The target was a PhyR sigma2 domain-containing protein from Caenispirillum bisanense: MLDASALRHHLPRLRRHAYLLTGSRMAADCAVAMAVARLPRDPSRRPQAPSLTAVFRELHAATEQLVCPADDGLPPLHVRLLALPAEQRGLVVLVTVEWVSLDEACAVCDVAPHHGPELLAEGRAALEARYRPGRLSRAL

The starting binder was an antibody Fv: VH: QVQLQQSGDDLVKPGASVKLSCKASGYTFTDYAMDWIKQRPGQGLEWIGRIIIFSGQIYYNEIFKGKATLTVDISSSTAYIQLSSLSSEDSAVYFCARSNIFLKYMDYWGQGTSVTVSS VL: DIQMTQSPASLSASVGETVTITCRTSGDIDGDLAWYQQKQGKSPQLLVYNADNLADGVPSRFSGSGSVTQYTLKISSLQPEDFGNYYCQHTYQAPPTFGGGTKVEIK

The two are predicted to dock like this:
């Protein structure tokens, strides 16, 4: 759980995450600002501090609202990441880069949990030439 | 051909710091992550942390927070680990390993750098 | 943290025998398991990833299997170059911990 002070310490991580999703430093900065502005701003009512999941959810929503061209000169892997469908891109980054559980990643991306394993496997396969969708997908 | 060339072995005094390097060649450096692993003499493997090269995101094993600092220099395709406030428990071989950022396995390893902390 | 328990801690076998090394996990890791070989004084080398995928260049006498919390590495027709230490590692979540290792001695 993150109060406002703890959230400030996570801002660099959130900015990097938004940059992965958008390929644009400008879009990433805007998305972080939008996400922070949308979090509950009345702690005096004793609301639970926003979870990391809630913060990522607002961040992903903000990145979907921004229409900015990606920066020039992105690494080839980043270019491939941006070519993924938005749901697959979100699941891949949350699960494989941020080490968020698949269930939490599905909640962030508004993906039905039973669809998560297949979408994640498809995204991984598209990014890695030697990846074989395997046991993870078969559990369905 | 993928190669990870690590810096030479080091003999250091307690309380000092050391910075170890791992130079990558034979692949697109920014397509992978780099992991660091500690092995004390006669003991098993202990994961230190991972840096995602193209984004600079870093993950540490909690027991190495404050001890290890991971960095990269993309222009020279080199990853670094700095170990601070060295004590005898830091005497070990330190490996770098290239890891797949999506499947997370470590397919190529450096030769290791031996750090010996002597009083 | 997910705990990794390897067994046996050591074994001795003759050339040509089949040996099996087991790795048990404290929680379901959904097949996100790798096996490494480390020869004396050398760096580890990847053998298997995702429980049952052979890494490039690894002889077919190596095979991995398992699911949920129990995984195995099988070495068929053991060769002299196969002696050394074997480690499992989960890659399911942070920290991706290693097993304690299995020493395979030839003779």
């Amino acid at each position: 759980m993150l109060d406002a002070s703890a959230l400030r310490h996570h801002l660099p991580r959130l900015r990097r995450h938004a940059y992965l999703l958008t390929g644009s430093r400008m879009a990433a900065d805007c998305a972080v600002a939008m996400a922070v502005a949308r979090l509950p701003r009345d702690p005096s009512r004793r609301p639970q501090a926003p979870s990391l999941t809630a913060v990522f959810r607002e961040l992903h929503a903000a990145t979907e609202q921004l229409v900015c061209p990606a920066d020039d000169g992105l690494p080839p892997l980043h270019v491939r990441l941006l070519a993924l469908p938005a749901e697959q891109r979100g699941l891949v980054v949350l699960v494989t880069v941020e080490w968020v559980s698949l269930d939490e990643a599905c909640a962030v991306c508004d993906v039905a949990p039973h669809h998560g394993p297949e979408l994640l496997a498809e995204g991984r396969a598209a990014l890695e030439a030697r990846y074989r969708p395997g046991r993870l997908s078969r559990a369905l | 051909q993928v190669q990870l060339q690590q810096s030479g072995d080091d003999l250091v005094k307690p309380g000092a710091s050391v910075k170890l390097s791992c130079k990558a060649s034979g692949y697109t450096f920014t397509d992978y992550a780099m992991d660091w692993i500690k092995q004390r003499p006669g003991q098993g493997l202990e994961w230190i942390g991972r840096i995602i090269i193209f984004s600079g995101q870093i993950y540490y094993n909690e027991i190495f927070k404050g001890k290890a600092t991971l960095t990269v220099d993309i222009s020279s395709s080199t990853a670094y680990i700095q170990l601070s406030s060295l004590s005898s428990e830091d005497s070990a071989v330190y490996f770098c390993a290239r890891s797949n950022i999506f499947l997370k396995y470590m397919d190529y390893w450096g030769q290791g750098t031996s750090v010996t902390v002597s009083s | 943290d997910i705990q990794m328990t390897q067994s046996p801690a050591s074994l001795s076998a003759s050339v040509g025998e089949t040996v099996t090394i087991t790795c048990r996990t404290s929680g379901d890791i959904d097949g996100d398991l790798a096996w490494y070989q480390q020869k004396q004084g050398k760096s580890p080398q990847l053998l298997v990833y995702n429980a049952d995928n052979l890494a490039d260049g690894v002889p077919s006498r190596f095979s991995g299997s398992g699911s949920v919390t129990q995984y195995t590495l099988k070495i068929s027709s053991l060769q002299p170059e196969d002696f050394g230490n074997y480690y499992c590692q989960h890659t399911y979540q942070a920290p991706p911990t290693f097993g304690g290792g299995t020493k395979v001695e030839i003779k």

The site was largely helical. It combined nonpolar residues (L20, L77, V97, L127) with charged ones (R16, R80, E98, R124), while loops contributed P75 and W99. Numbering is sequential along each chain shown, and residues without a heavy-chain or light-chain label belong to the target. All structures and outcomes were computed predictions, and none was tested experimentally.

## Round 1

The heavy-chain changes were D to S at position 31, which grazed P76, L77 and R80, and I to L at position 101, which rested on L77. Following these changes, predicted binding was reduced. No reliable pose emerged, so the lost charge near R80 and the altered fit against L77 remained only possible causes.

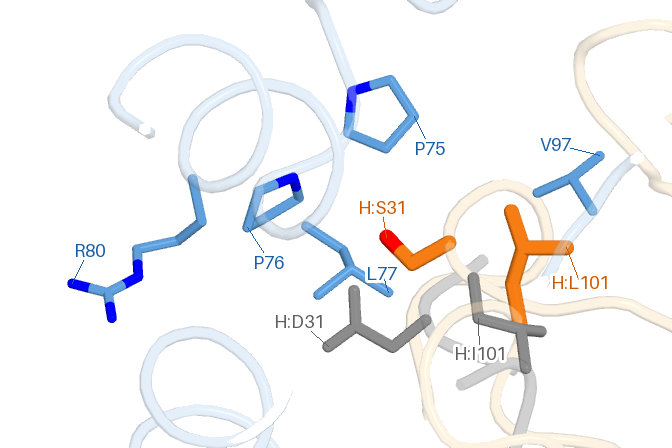
Heavy-chain D to S at position 31 and I to L at position 101 near P76, L77 and R80, with old side chains gray, new ones orange and target residues blue. Here and below, any dashes link polar atoms that lie close in one sampled model; some don't hold up in repeat predictions, and the text doesn't count them.

## Round 2

Heavy-chain F to T at position 54 replaced a ring lying against L20, P75, L77 and H78, while heavy-chain Q to W at position 57 replaced a residue touching R16 and hydrogen-bonding to E98. Modelled binding strength was lower than for the running best. The variant could not be placed confidently. Threonine may have covered too little nonpolar surface, or tryptophan may have crowded its charged neighbours.

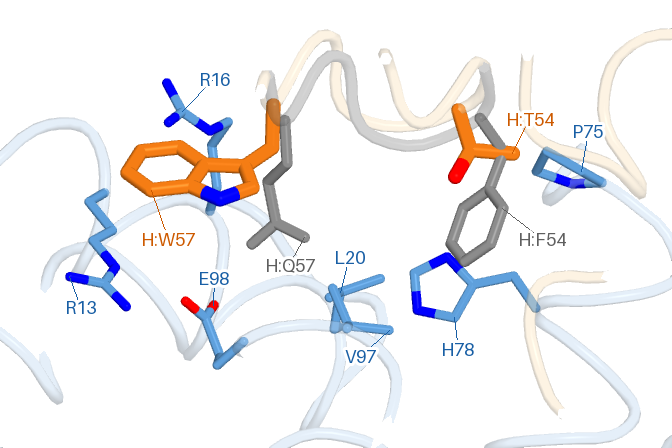
Heavy-chain F to T at position 54 and Q to W at position 57, overlaid on the earlier pose near R16, L20, H78 and E98.

## Round 3

The light-chain changes were N to W at position 53, which hydrogen-bonded to R132, and D to I at position 56, which formed a salt bridge with R130. The pair made for a worse predicted binder. Its pose was uncertain, but hydrophobic side chains plausibly made poorer partners for these arginines.

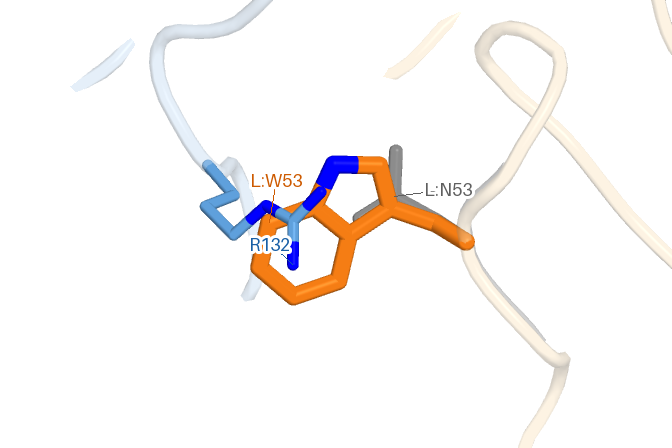
Light-chain N to W at position 53, overlaid on the earlier pose beside R132.

## Round 4

Heavy-chain Q to N at position 57 shortened the amide contacting R16 and E98, and light-chain D to N at position 30 neutralized a residue touching L136. Following these changes, computed binding was essentially unaltered, and neither was kept. In a shifted pose, heavy-chain N57 hydrogen-bonded to R16, perhaps offsetting the bonds heavy-chain Y59 lost to E98. Light-chain N30 made no lasting contact.

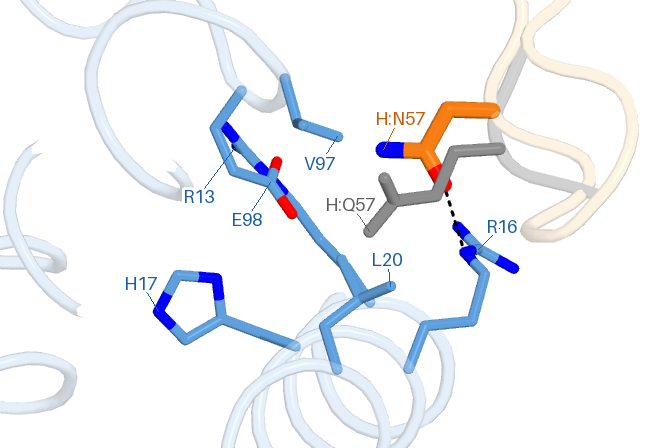
Heavy-chain Q to N at position 57 near R16, V97 and E98.

## Round 5

The heavy-chain changes were F to H at position 54, which contacted L20, P75, L77 and H78, and S to A at position 55, which touched L20. Predicted binding strength fell below that of the running best. No dependable pose separated the two effects, although polar histidine may have suited this mostly nonpolar patch poorly.

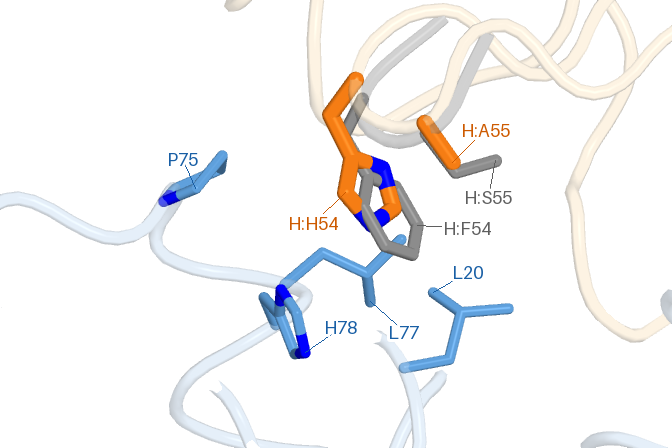
Heavy-chain F to H at position 54 and S to A at position 55, overlaid on the earlier pose near L20, P75, L77 and H78.

## Round 6

The light-chain changes were D to H at position 30, which lay against L136, and Q to H at position 93, which brushed W99. They made for a roughly unchanged binder in the prediction and were set aside. The pose shifted, light-chain H30 had no stable partner and light-chain H93 still only brushed W99, suggesting that both positions were peripheral.

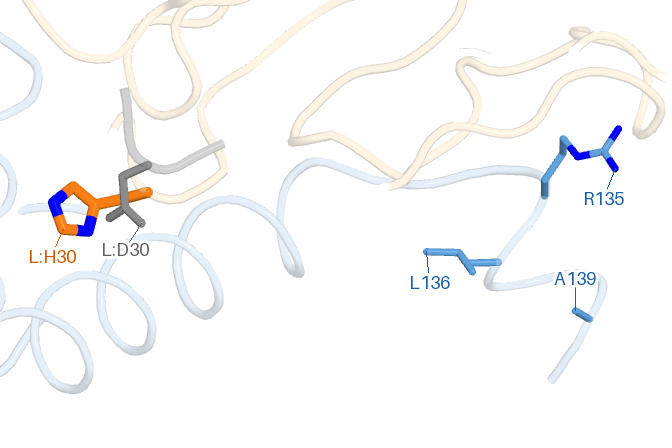
Light-chain D to H at position 30 near R135, L136 and A139.

## Round 7

The heavy-chain changes were T to P at position 30, which grazed P75, and D to F at position 31, which grazed P76, L77 and R80. Following these changes, expected binding was sharply reduced. No trustworthy pose was obtained. Proline may have distorted the loop, or a bulky, uncharged ring may have fitted badly beside R80.

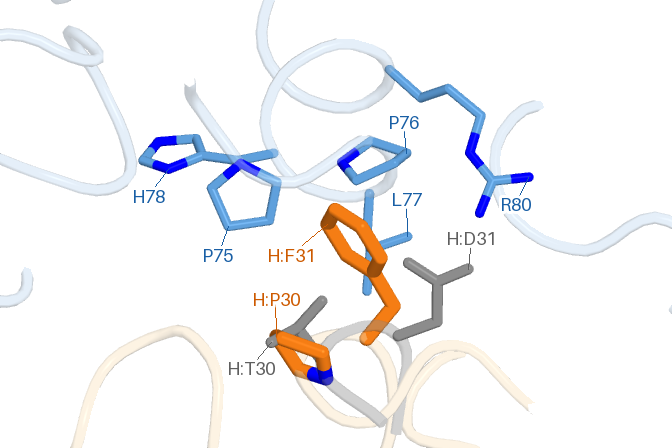
Heavy-chain T to P at position 30 and D to F at position 31, overlaid on the earlier pose near P75, P76 and R80.

## Round 8

The heavy-chain changes were N to A at position 100, which hydrogen-bonded to E128, and F to L at position 102, which nestled against L77, V92 and L127. Computed binding strength was lower than for the running best. The pose was unresolved, but either change could have altered how this loop fitted the helices.

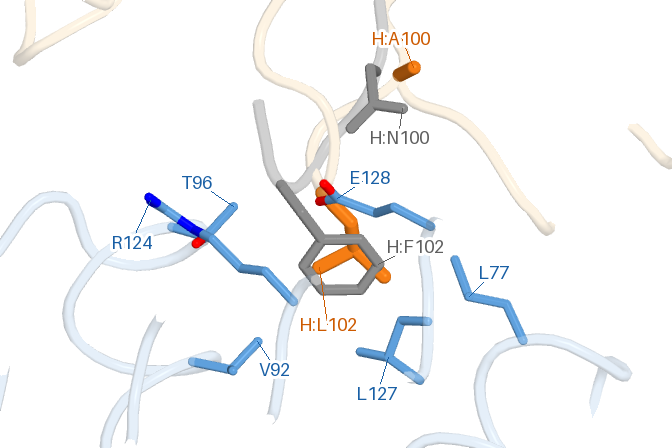
Heavy-chain N to A at position 100 and F to L at position 102 near L77, V92, L127 and E128.

## Round 9

Heavy-chain Q to R at position 57 replaced the amide contacting R16 and E98, and light-chain N to T at position 50 altered a residue skimming Y131 and R132. Together they made for a better predicted binder, which became the running best. Heavy-chain R57 lay against V97 and formed a salt bridge with E98, probably outweighing repulsion from nearby R13 and R16. Light-chain T50 made no steady contact, though its contribution was not isolated.

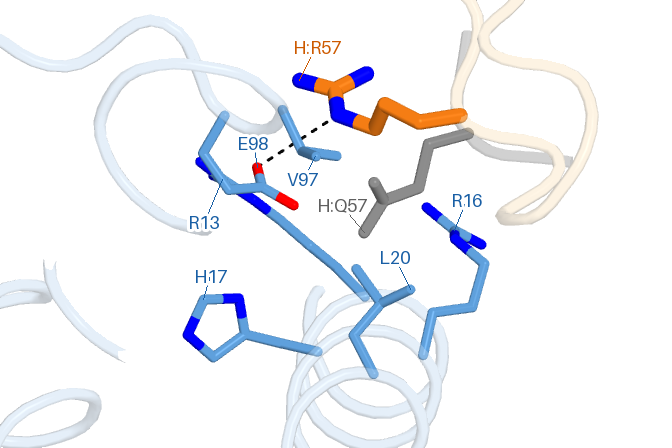
Heavy-chain Q to R at position 57 near R13, R16, V97 and E98.

## Round 10

Heavy-chain Y to Q at position 59 replaced a residue that covered V97, E98 and W99 and hydrogen-bonded to their backbone. Heavy-chain F to L at position 102 replaced one contacting L77, V92, T96, R124, L127 and E128. Following these changes, modelled binding was greatly reduced. No reliable pose remained. Flexible glutamine probably could not reproduce tyrosine's combined packing and hydrogen bonding, but the leucine may also have contributed.

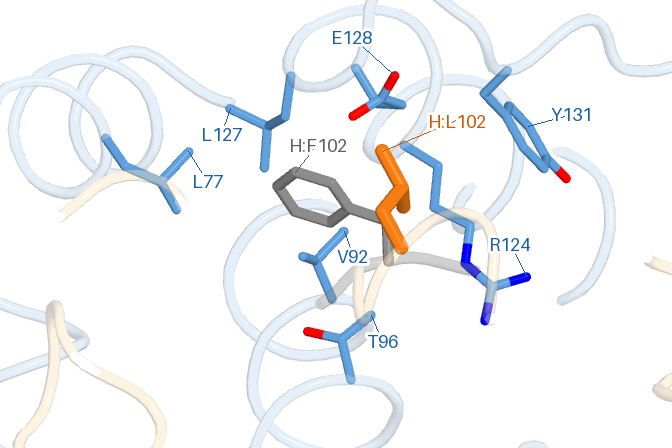
Heavy-chain F to L at position 102, overlaid on the earlier pose near L77, V92, R124 and L127.

## Round 11

The heavy-chain changes were T to I at position 28, which touched P76, and K to R at position 104, which contacted T96 and W99 and hydrogen-bonded to the V95 backbone. Predicted binding strength was higher than for the running best, and both were carried forward. Heavy-chain R104 kept the V95 bond and W99 contact but sat near the like-charged R124, while heavy-chain I28 only grazed P76. Light-chain D56 regained a salt bridge with R130, but the contacts did not clearly explain the gain.

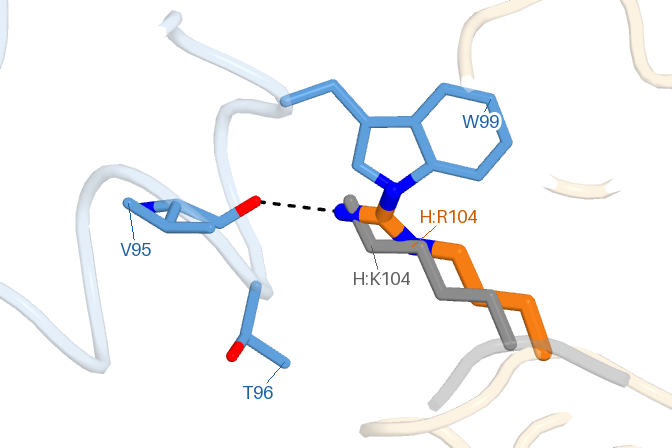
Heavy-chain K to R at position 104 near V95, T96 and W99.

## Round 12

Heavy-chain S to A at position 55, which touched L20, accompanied light-chain Y to F at position 92, which had no stable contact. The pair made for a far better predicted binder and became the running best. In a shifted pose, heavy-chain A55 met both L20 and V97, the light-chain F92 backbone hydrogen-bonded to W99, and heavy-chain R104 added a bond to the T96 backbone. Removing either hydroxyl, or both, may have allowed closer seating on nonpolar surface.

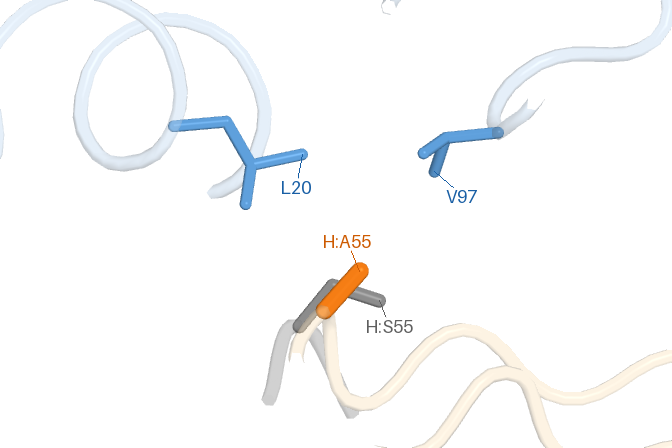
Heavy-chain S to A at position 55 beside L20 and V97.

## Round 13

The heavy-chain changes were T to M at position 30, which rested on P75, and F to M at position 54, which now contacted L20, P75, L77, H78, L81 and V97. Following these changes, computed binding was strongly reduced. The pose moved, leaving heavy-chain M54 against L20 alone and heavy-chain M30 grazing R16. Flexible methionine probably could not fill the space as the broad ring had.

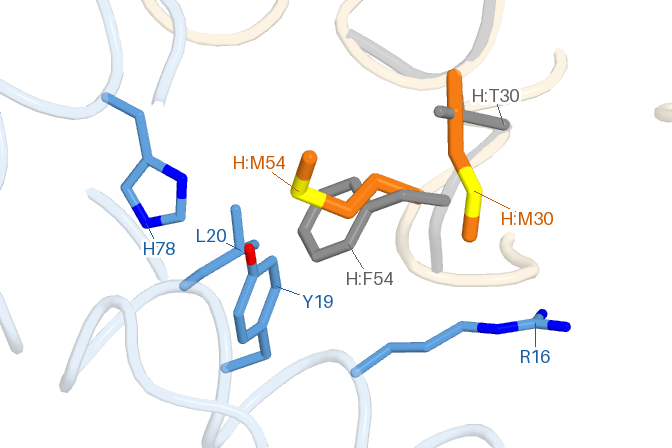
Heavy-chain T to M at position 30 and F to M at position 54 near R16, L20 and H78, with the old binder overlaid on the new pose.

## Round 14

Heavy-chain A to E at position 55, which sat against L20 and V97, accompanied light-chain Q to V at position 93, which brushed W99. Expected binding strength was far lower than for the running best. Heavy-chain E55 touched R16 and L20 in a displaced pose, and heavy-chain F54 and R57 both lost V97. Light-chain V93 remained marginal, so a larger, charged residue on the nonpolar patch seemed the likelier cause.

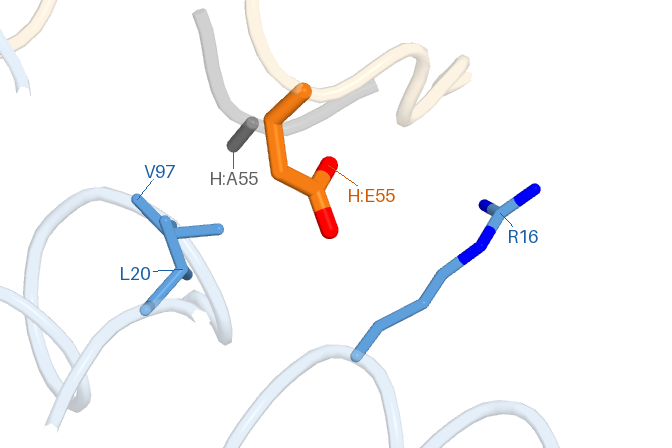
Heavy-chain A to E at position 55 near R16, L20 and V97.

## Round 15

The heavy-chain changes were F to I at position 102, which contacted R124, L127 and E128, and R to K at position 104, which touched W99 and hydrogen-bonded to the V95 and T96 backbone. They made for an essentially unchanged predicted binder and were not retained. Heavy-chain I102 preserved the ring's contacts and a backbone hydrogen bond to R124, suggesting that aromaticity was dispensable here. Heavy-chain K104 lost the arginine's contacts, perhaps offset by gains elsewhere as the pose shifted.

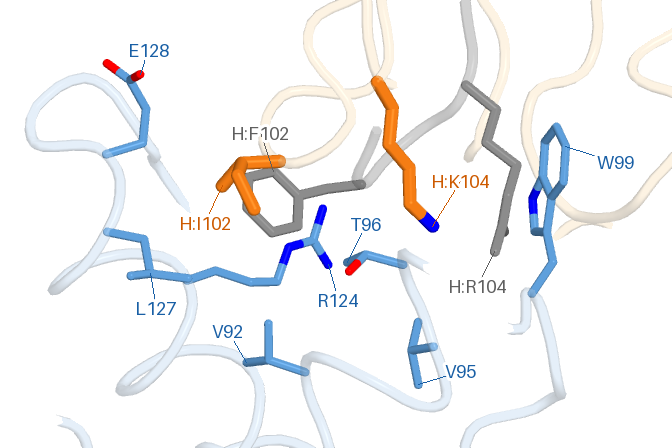
Heavy-chain F to I at position 102 and R to K at position 104 near V95, W99, R124 and L127.

## Round 16

The heavy-chain changes were D to E at position 31, now in a salt bridge with R80, and R to Y at position 104, which engaged V95, T96 and W99. Following these changes, predicted binding was reduced. Heavy-chain E31 kept the bridge and added a bond to the L77 backbone, while heavy-chain Y104 retained T96 and W99 but lost V95. Since lysine had also lost that bond without a net penalty, the contacts left the decline unexplained.

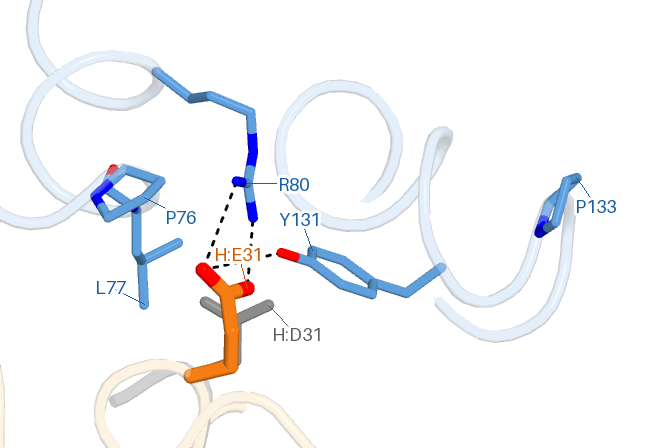
Heavy-chain D to E at position 31 near P76, L77 and R80.

## Round 17

The heavy-chain changes were A to S at position 55, which met L20 and V97, and F to I at position 102, which contacted R124, L127 and E128. Modelled binding strength was lower than for the running best. The pose shifted, heavy-chain S55 lost V97, and heavy-chain I102 kept its packing but lacked the backbone bond to R124. Because isoleucine had been tolerated in round 15, albeit with a different partner change, the polar serine was the likelier cause.

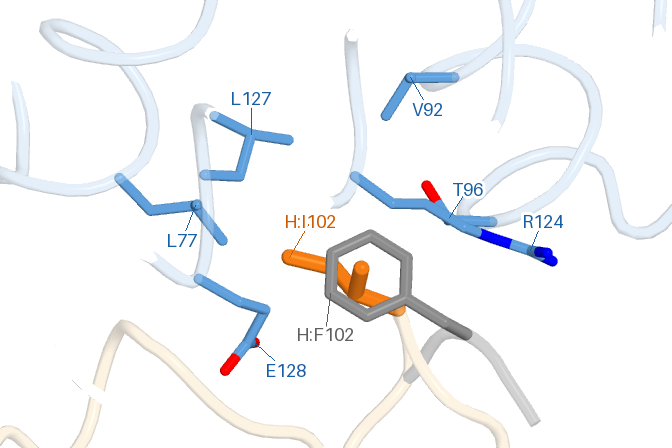
Heavy-chain F to I at position 102 near R124, L127 and E128.

## The resulting design

The best design overall came from round 12 and was predicted to bind far better than the start. It carried heavy-chain I28, A55, R57 and R104 with light-chain T50 and F92.

Its sequence was: VH: QVQLQQSGDDLVKPGASVKLSCKASGYIFTDYAMDWIKQRPGQGLEWIGRIIIFAGRIYYNEIFKGKATLTVDISSSTAYIQLSSLSSEDSAVYFCARSNIFLRYMDYWGQGTSVTVSS VL: DIQMTQSPASLSASVGETVTITCRTSGDIDGDLAWYQQKQGKSPQLLVYTADNLADGVPSRFSGSGSVTQYTLKISSLQPEDFGNYYCQHTFQAPPTFGGGTKVEIK

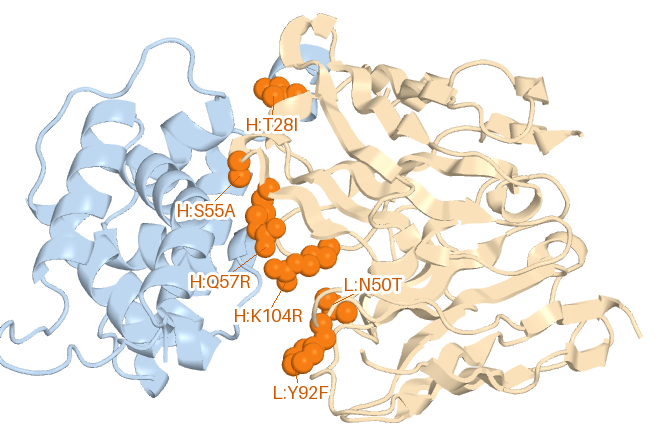
The final complex, with the target pale blue, the binder pale orange and the side chains that differ from the start as orange spheres.

The predictions favored an interface carried mainly by the heavy chain. The nonpolar patch around L20, L77 and V97 was best served by phenylalanine at heavy-chain position 54 beside a small, nonpolar alanine at 55. The stretch from V95 to W99 suited arginine at heavy-chain position 57 to pair with E98, tyrosine at 59 to pack and bond to the backbone, and a long, basic side chain at 104. Light-chain F92, A94 and P96 also engaged W99. Heavy-chain D31 paired with R80, and heavy-chain position 102 accommodated phenylalanine, or possibly isoleucine, against L127.

Because changes came in pairs, these individual preferences remained inferences. At heavy-chain positions, the predictions argued against smaller, polar or flexible replacements at 54, a hydroxyl or acid at 55, glutamine at 59, leucine at 102 and disturbance of 30 and 31. They also disfavored hydrophobic residues at light-chain positions 53 and 56, which faced target arginines.